Engineer: The target is cytidine deaminase, possibly one domain of it.

Target sequence: MAIDLIRSAIEASQNAYVPYSHFPIGAAVKAKDGQIYQGCNIENASFGLTNCGERTAIFKAISEGQRDLEEIAIYGETQEPISPCGACRQVMAEFFEPTAQVTLAAKDGRTAKMTVGDLLPYSFLDLK

Starting nanobody, with residues numbered sequentially along the chain: QVQLVEYGGGSVQAGGYLRLSCVASGSISSFFLMGWYRQAPGKERELVASIISDGDTYYADSVKGRFTISRDNAKNTVYLQMNSLKPEDTAVYYCAAAEHYHLANMYWGQGTQVTVSS

Predicted structure:
Amino acid sequence: MAIDLIRSAIEASQNAYVPYSHFPIGAAVKAKDGQIYQGCNIENASFGLTNCGERTAIFKAISEGQRDLEEIAIYGETQEPISPCGACRQVMAEFFEPTAQVTLAAKDGRTAKMTVGDLLPYSFLDLK
Amino acid sequence: QVQLVEYGGGSVQAGGYLRLSCVASGSISSFFLMGWYRQAPGKERELVASIISDGDTYYADSVKGRFTISRDNAKNTVYLQMNSLKPEDTAVYYCAAAEHYHLANMYWGQGTQVTVSS
């Protein structure tokens, strides 16, 4: 469990660029070598160009050369933890093993834990 | 296709009230976020109030305590009760809805004029 990873996601959410929703999301990805990569949602007036916090964190890790991502935490200041959207779930499936831990954190310490495989139950998985 | 239609705009004296409503129709049955934005002449569009699917709300500082946002998920409808209206509230008010928090598929209404006379 990554209490430190959840704190990292909370920190990341403070940098969110959210003039259109005012709804900050932060994410933190832990790679196999122990490095942590933060991301936050970055909104745009053009609807196709908004980037969610979880994708921002994942793409940062990949662009810095990481290929083995083990765990991700996602924070939003909501009453209940919020599941990633379908696009973000597909991005997670590309770079994480199906058994990789996903922690969804809400305000007041509420969390939900699941795996990447749990988020995309109809995904095409190769278990060879 | 998703369509958003605003109702309830108009002219009112300062201190008055209006209630806006916005009905979403089309192929999407639920939205994570619904909200109201406004744009006064010569100014940028700004968020006025929003409400997410769990009921949490956001209000711009300029309207806190005067405006109340609510939604009826069964009708895909969002409301804005605007009390103690001021001339500074004069703007075109736009309804918006998004399926998810990252806003990639934000939908917009055509807007409804609100005019507050001093």

Analyst: The structures are computed, and so is every outcome: each is a modelled shift in binding, not one observed in an experiment.

Engineer: The first round puts two acids into CDR2, Ser50Asp + Ile52Glu. How does the pair fare?

Analyst: It is predicted to bind worse than the starting design, which stays as the working design. Ile52 lies against the target's Phe23 and Thr78, while Ser50 makes only slight contact with the target's Ser21. After the change, the model places neither acid reliably. A likely reason is that a charged Glu is a poor substitute for a greasy Ile beside Phe23, though the pair can't be separated.

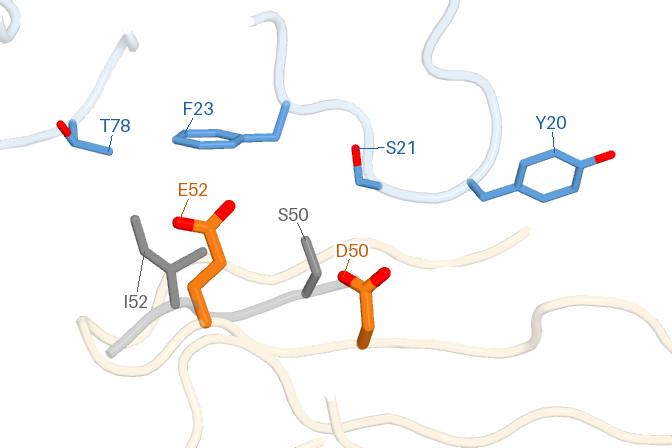
Close-up of Ser50Asp and Ile52Glu with the target's Tyr20, Ser21, Phe23 and Thr78; old side chains are gray, new ones orange and target residues blue. Each close-up shows one of several predicted models, with close polar atoms joined by dashes; the text follows the consensus of the predictions, so the two can differ.

Engineer: Next is Asp54Gln in CDR2 + His100Phe in CDR3. Does that move anything?

Analyst: Predicted binding is essentially unchanged, so the replacements are not carried forward. Asp54 hydrogen-bonds to the backbone of the target's Gln79; Gln54 keeps that bond and adds one to the backbone of Glu80. His100 hydrogen-bonds to the backbone of Ser83 and Cys85, and Phe100 gives those bonds up, keeping only contact with Cys85. Phe has no polar group to replace them. Nearby, the binder's Asp56 also loses its salt bridge with the target's Lys107. Gains and losses may roughly cancel.

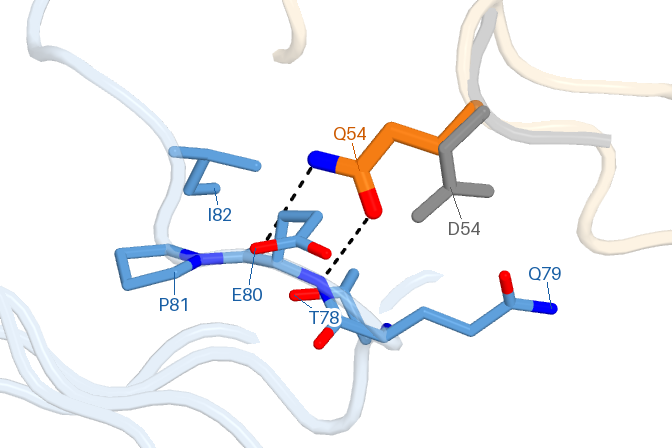
Close-up of Asp54Gln with the target's Thr78, Gln79, Glu80, Pro81 and Ile82.

Engineer: Asp56Leu in CDR2 + Tyr101Arg in CDR3: what does the model say?

Analyst: Binding is predicted to be reduced, and the working design stands. Asp56 hydrogen-bonds to the target's Gln79 and pairs with Lys107. Tyr101 sits against Phe23, Ile25 and Ile82 and hydrogen-bonds to Glu54. None of these contacts survives with confidence. Leu cannot form a salt bridge, and Arg probably sits badly among hydrophobic residues, but the round doesn't show which replacement matters more.

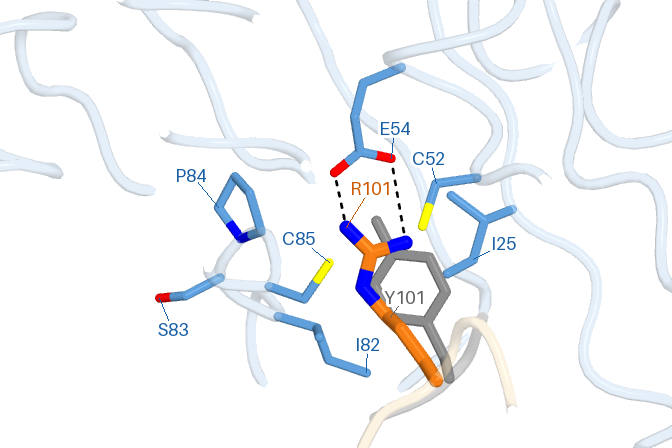
Close-up of Tyr101Arg with the target's Ile25, Cys52, Glu54, Ile82, Ser83, Pro84 and Cys85.

Engineer: Further along CDR3, the next round is Ala104Glu + Met106His. What happens?

Analyst: The model expects this pair to bind better, so both replacements enter the working design. Ala104 has only light contact with the target's Phe47 and Gly48, whereas Glu104 forms a salt bridge with Arg55. Met106 grazes Phe47, and His106 settles against it, joined there by the binder's Tyr37. Leu103 loses its contact with Tyr20. The new pairing of opposite charges plausibly helps, but the two replacements arrive together and share the credit.

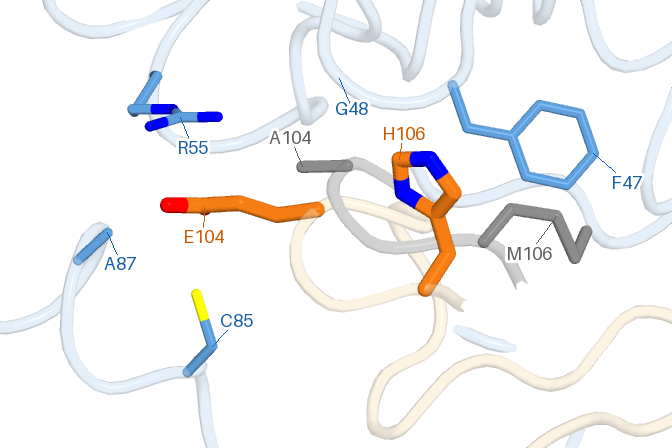
Close-up of Ala104Glu and Met106His with the target's Phe47, Gly48, Arg55, Cys85 and Ala87.

Engineer: Now two CDR3 side chains are cut down: Tyr101Gly + Leu103Thr.

Analyst: Predicted binding falls by a large margin, and the working design is kept. Tyr101 touches the target's Phe23, Ile25, Glu54 and Ile82, and Leu103 lies against Glu43 and Phe47. Neither Gly101 nor Thr103 has a dependable position in the model. Gly has no side chain to fill the space, which probably contributes to the loss.

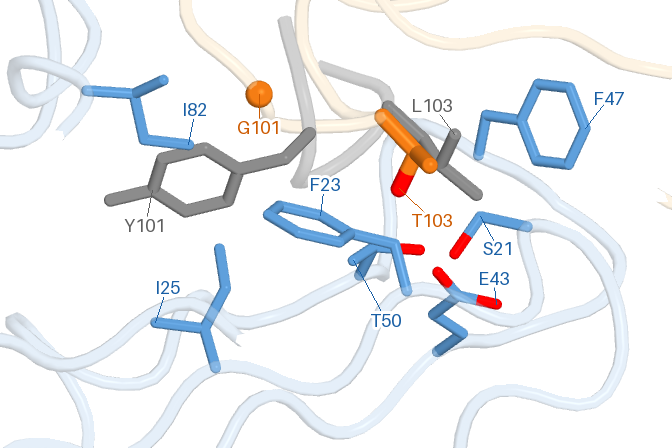
Close-up of Tyr101Gly and Leu103Thr with the target's Ser21, Phe23, Ile25, Glu43, Phe47, Thr50 and Ile82.

Engineer: What about Phe32Tyr in CDR1 + His106Met in CDR3, the second restoring the starting residue?

Analyst: This version is far less likely to bind, by the model, and goes no further. Phe32 sits against the target's Phe23 and Ile82, and His106 against Phe47; both contacts drop out of the confident picture. Tyr32 would bring a polar hydroxyl to a hydrophobic patch, a possible cost, but the round can't divide the blame.

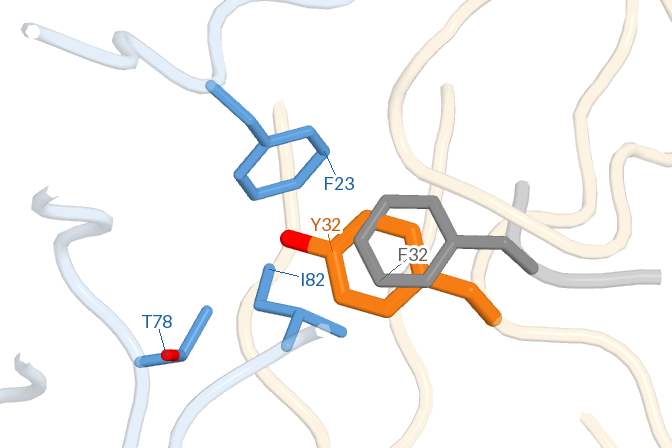
Close-up of Phe32Tyr with the target's Phe23, Thr78 and Ile82.

Engineer: Leu33Val in CDR1 + Tyr101Phe in CDR3 both look conservative. Are they tolerated?

Analyst: No, they are predicted to impair binding severely, so the working design doesn't change. Leu33 touches the target's Ser21, and Tyr101 reaches Phe23, Ile25, Glu54 and Ile82, with a hydrogen bond to Glu54. The model holds neither replacement firmly in place. Phe lacks the hydroxyl needed for that bond, but so large a drop from two modest changes isn't explained by the contacts.

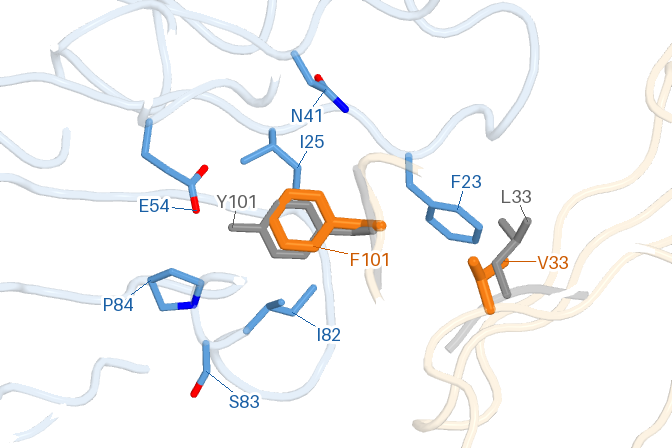
Close-up of Leu33Val and Tyr101Phe with the target's Phe23, Ile25, Asn41, Glu54, Ile82, Ser83 and Pro84.

Engineer: Position 33 again, with a different partner: Leu33Ile + His100Asn in CDR3.

Analyst: Predicted binding is reduced, and neither replacement is retained. Leu33's contact with the target's Ser21 is lost, as are His100's hydrogen bonds to the backbone of Ser83 and Cys85 and its contact with Pro84 and Cys85. Asn is polar too, but smaller than His, so it may not reach the same partners. Ile33 could equally be at fault.

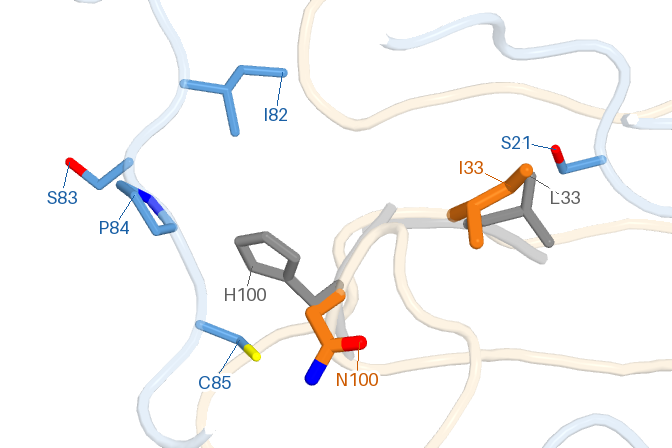
Close-up of Leu33Ile and His100Asn with the target's Ser21, Ile82, Ser83, Pro84 and Cys85.

Engineer: And Tyr101Asp + Leu103Gln, both in CDR3?

Analyst: The model predicts much worse binding; the working design carries on unaltered. Tyr101's contacts with the target's Phe23, Ile25, Glu54 and Ile82 disappear, along with Leu103's against Glu43 and Phe47. Asp would put a negative charge among hydrophobic residues and near the acidic Glu54, which is probably unfavorable.

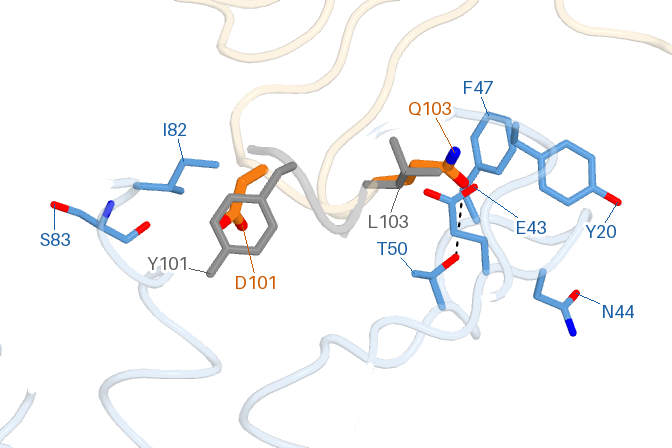
Close-up of Tyr101Asp and Leu103Gln with the target's Tyr20, Glu43, Asn44, Phe47, Thr50, Ile82 and Ser83.

Engineer: Then Phe32Tyr in CDR1 + Tyr101Arg in CDR3, each seen before with another partner.

Analyst: Together they are predicted to bind far worse, and they are dropped. Phe32 and Tyr101 both lie against the target's Phe23 and Ile82, and Tyr101 also meets Ile25 and Glu54. Confident contact is lost at both positions. Arg's opposite charge to Glu54 evidently doesn't rescue the design, perhaps because the surroundings are mostly hydrophobic.

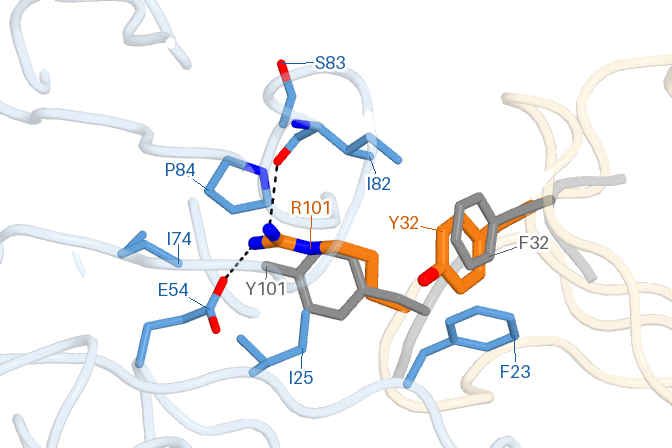
Close-up of Phe32Tyr and Tyr101Arg with the target's Phe23, Ile25, Glu54, Ile74, Ile82, Ser83 and Pro84.

Engineer: Two neighbors in CDR3 come next: His102Glu + Leu103Phe.

Analyst: Predicted binding is improved, and the pair joins the working design. Leu103 touches the target's Glu43 and Phe47; Phe103 keeps both and adds Tyr20, Ser21 and Thr50. Glu102 retains His102's contact with Cys52 and Cys85 but not Cys88. Glu104 exchanges its salt bridge with Arg55 for contact with Cys85. The larger aromatic ring at 103 is a plausible source of the gain, though Glu102 arrives with it.

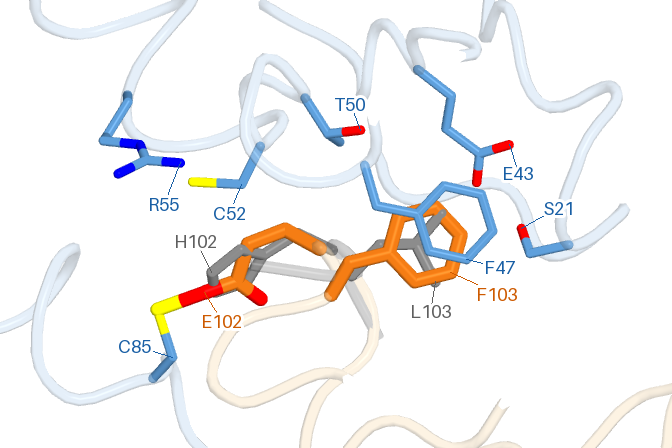
Close-up of His102Glu and Leu103Phe with the target's Ser21, Glu43, Phe47, Thr50, Cys52, Arg55 and Cys85.

Engineer: Leu33Asn in CDR1 + Tyr101Phe in CDR3?

Analyst: By the model, this is far less likely to bind, so it isn't adopted. Leu33's contact with the target's Ser21 vanishes, as do Tyr101's with Phe23, Ile25, Glu54 and Ile82. Asn is polar where Leu is hydrophobic, which may hurt. Phe101 has now appeared only alongside a change at 33, so its own effect remains unknown.

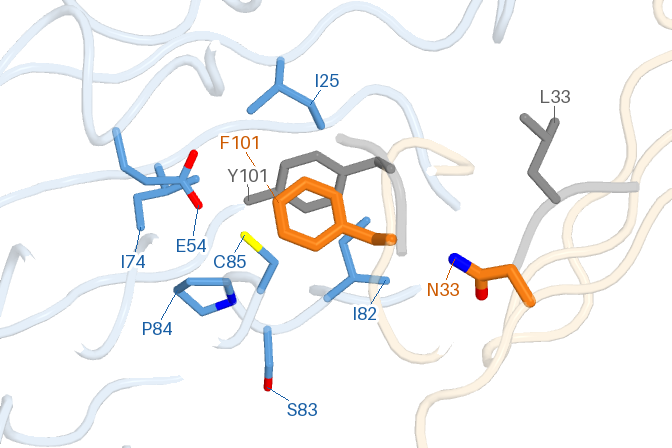
Close-up of Leu33Asn and Tyr101Phe with the target's Ile25, Glu54, Ile74, Ile82, Ser83, Pro84 and Cys85.

Engineer: Position 101 gets a smaller side chain in the next round, Asp56Ser in CDR2 + Tyr101Val in CDR3.

Analyst: This one is predicted to bind better, and it becomes the working design. Val101 keeps contact with the target's Phe23 and Ile25 while giving up Ile82 and Glu54, including the hydrogen bond. Ser56 trades Asp56's salt bridge with Lys107 for contact with Phe23. Asp54 gains a hydrogen bond to the backbone of Glu80. On the debit side, Leu33 leaves Ser21, Glu102 leaves Cys85, and Glu102 now sits near the like-charged Glu54. A compact hydrophobic residue seems to suit 101, but Ser56 may contribute.

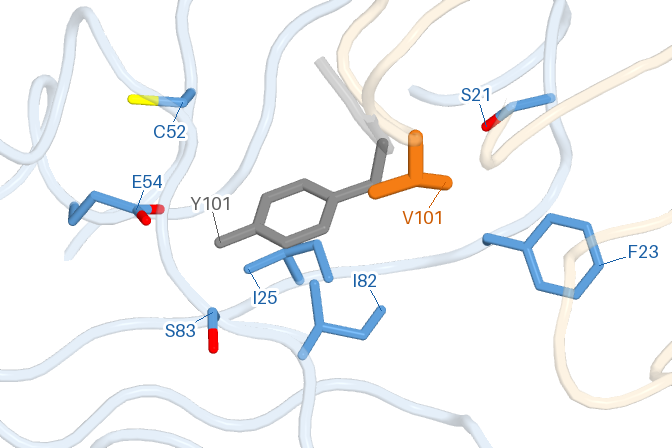
Close-up of Tyr101Val with the target's Ser21, Phe23, Ile25, Cys52, Glu54, Ile82 and Ser83.

Engineer: What if 102 and 103 go back, as Glu102His + Phe103Leu?

Analyst: Binding is predicted to be reduced, so Glu102 and Phe103 remain. Leu103 keeps the target's Glu43 and Phe47 but loses Tyr20, Ser21 and Thr50. His102 holds Cys52, loses Asn41 and removes the like-charge proximity to Glu54. Glu104 also loses hydrogen bonds to the backbone of Gly86 and Ala87, while Val101 gains Ile82. The smaller side chain at 103 probably accounts for some of the drop.

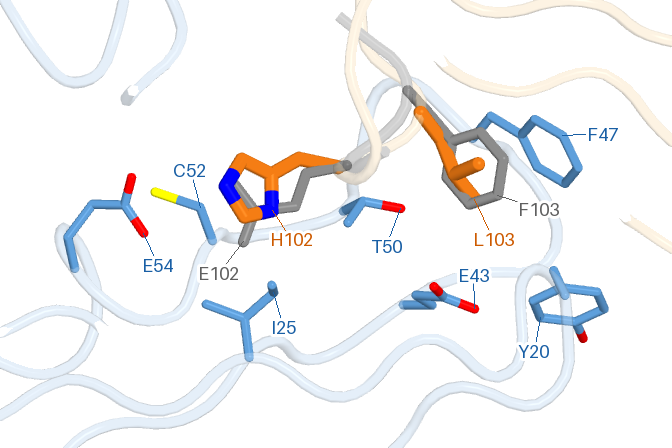
Close-up of Glu102His and Phe103Leu with the target's Tyr20, Ile25, Glu43, Phe47, Thr50, Cys52 and Glu54.

Engineer: Glu102Leu + His106Trp, again in CDR3?

Analyst: Predicted binding is sharply reduced, and the working design stays put. Glu102 touches the target's Asn41 and Cys52, and His106 touches Phe47; neither replacement is modelled with a trustworthy contact. Trp is much bulkier than His and may not fit, but nothing here isolates it from Leu102.

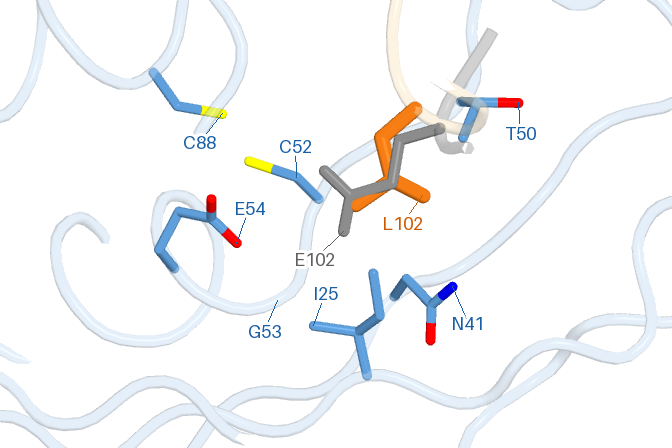
Close-up of Glu102Leu with the target's Ile25, Asn41, Thr50, Cys52, Gly53, Glu54 and Cys88.

Engineer: Thr57Gln + Tyr59Gln, at the end of CDR2?

Analyst: The pair is predicted to improve binding and is carried forward. Direct contacts say little about why: residue 57 only brushes the target's Phe23 before and after, and residue 59 has no lasting contact either way. The one recorded gain is at the binder's Ser56, which now hydrogen-bonds to the backbone of Gln79. That may help, but the improvement is largely unexplained.

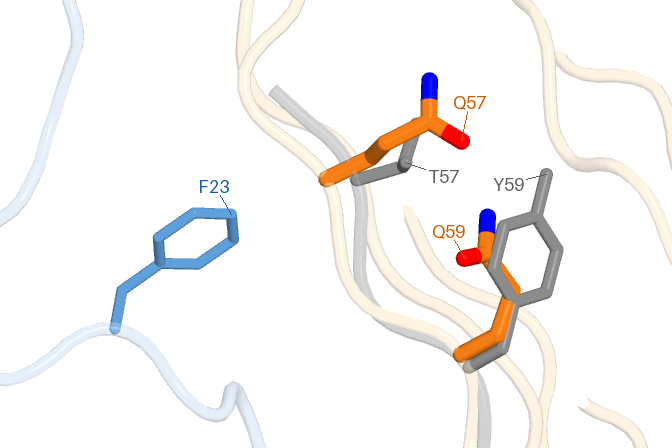
Close-up of Thr57Gln and Tyr59Gln with the target's Phe23.

Engineer: Leu33Thr in CDR1 + Glu104Leu in CDR3?

Analyst: It is predicted to bind much worse and is left out. Leu33 now touches the target's Phe23, a contact Thr33 doesn't hold. Glu104 loses Cys85 and its hydrogen bonds to the backbone of Gly86 and Ala87; Leu104 lies against Ser21 instead. The binder's Tyr37, Leu47 and Phe103 each lose a contact too, despite new ones from Glu102 and Asn105. Leu's inability to hydrogen-bond through its side chain likely matters at 104.

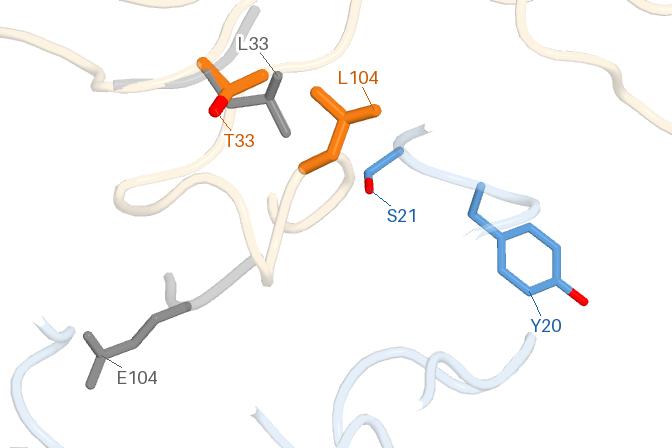
Close-up of Leu33Thr and Glu104Leu, with the old binder laid onto the new pose and the target's Tyr20 and Ser21 drawn.

Engineer: And Ser50Arg + Ile52Thr in CDR2?

Analyst: Predicted binding is about the same, so the working design is retained. Arg50 keeps Ser50's hydrogen bond to the backbone of the target's Ser21 and adds one to His22. Thr52 keeps Phe23 but loses Thr78. Elsewhere, Tyr58 and Glu102 gain hydrogen bonds, while Leu33 loses Phe23 and Asp54 loses Glu80. These changes may offset one another.

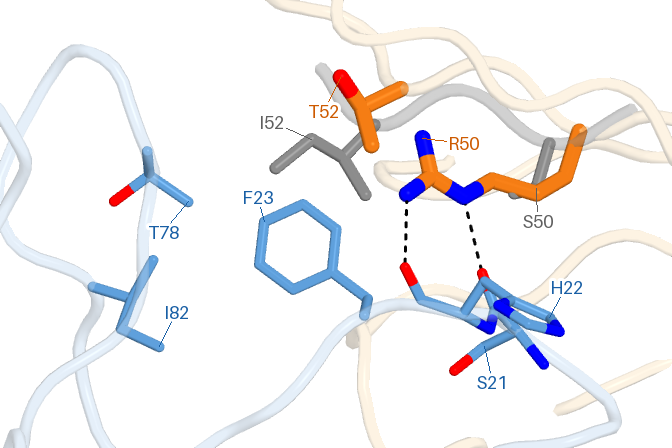
Close-up of Ser50Arg and Ile52Thr with the target's Ser21, His22, Phe23, Thr78 and Ile82.

Engineer: Which design finishes ahead?

Analyst: The one formed by Thr57Gln + Tyr59Gln. It is predicted to bind far better than the start, with moderate confidence in its modelled interface.

Final sequence: QVQLVEYGGGSVQAGGYLRLSCVASGSISSFFLMGWYRQAPGKERELVASIISDGSQYQADSVKGRFTISRDNAKNTVYLQMNSLKPEDTAVYYCAAAEHVEFENHYWGQGTQVTVSS

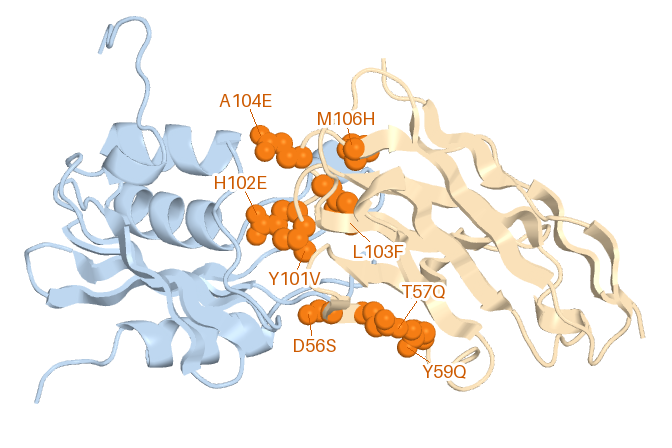
The whole final complex, with the target pale blue, the binder pale orange and the side chains that differ from the start shown as orange spheres.

Engineer: So what does this target want from a binder?

Analyst: The predictions favor a CDR3 that carries most of the interface. At 101, they favor a compact hydrophobic side chain against the target's Phe23 and Ile25; Gly, Asp and Arg all appear in losing pairs. At 103, a large aromatic suits the area around Tyr20 and Phe47 better than Leu, Thr or Gln, though always with a partner change. Glu at 104 can reach the backbone of Gly86 and Ala87, and Leu there coincides with a large loss. His at 106 meets Phe47, while Met and Trp fare poorly in pairs. Glu102 is favored despite its closeness to Glu54, for reasons the contacts don't settle.

His100 is worth keeping for its hydrogen bonds to the backbone of Ser83 and Cys85, although Phe was neutral beside Gln54. In CDR1, Phe32 and Leu33 are best left alone: every replacement tried there came in a losing pair, never by itself. CDR2 is more forgiving. Position 54 wants a side chain that can hydrogen-bond to the backbone of Gln79, and both Asp and Gln do. Ser or Arg works at 50, and Ile or Thr at 52, but the paired acids there did not. Ser56 and the Gln residues at 57 and 59 belong to improved designs, without proof of what each adds.

Above all, avoid placing charge in the hydrophobic patch around Phe23, Ile25 and Ile82, or stripping away the side chains that fill it.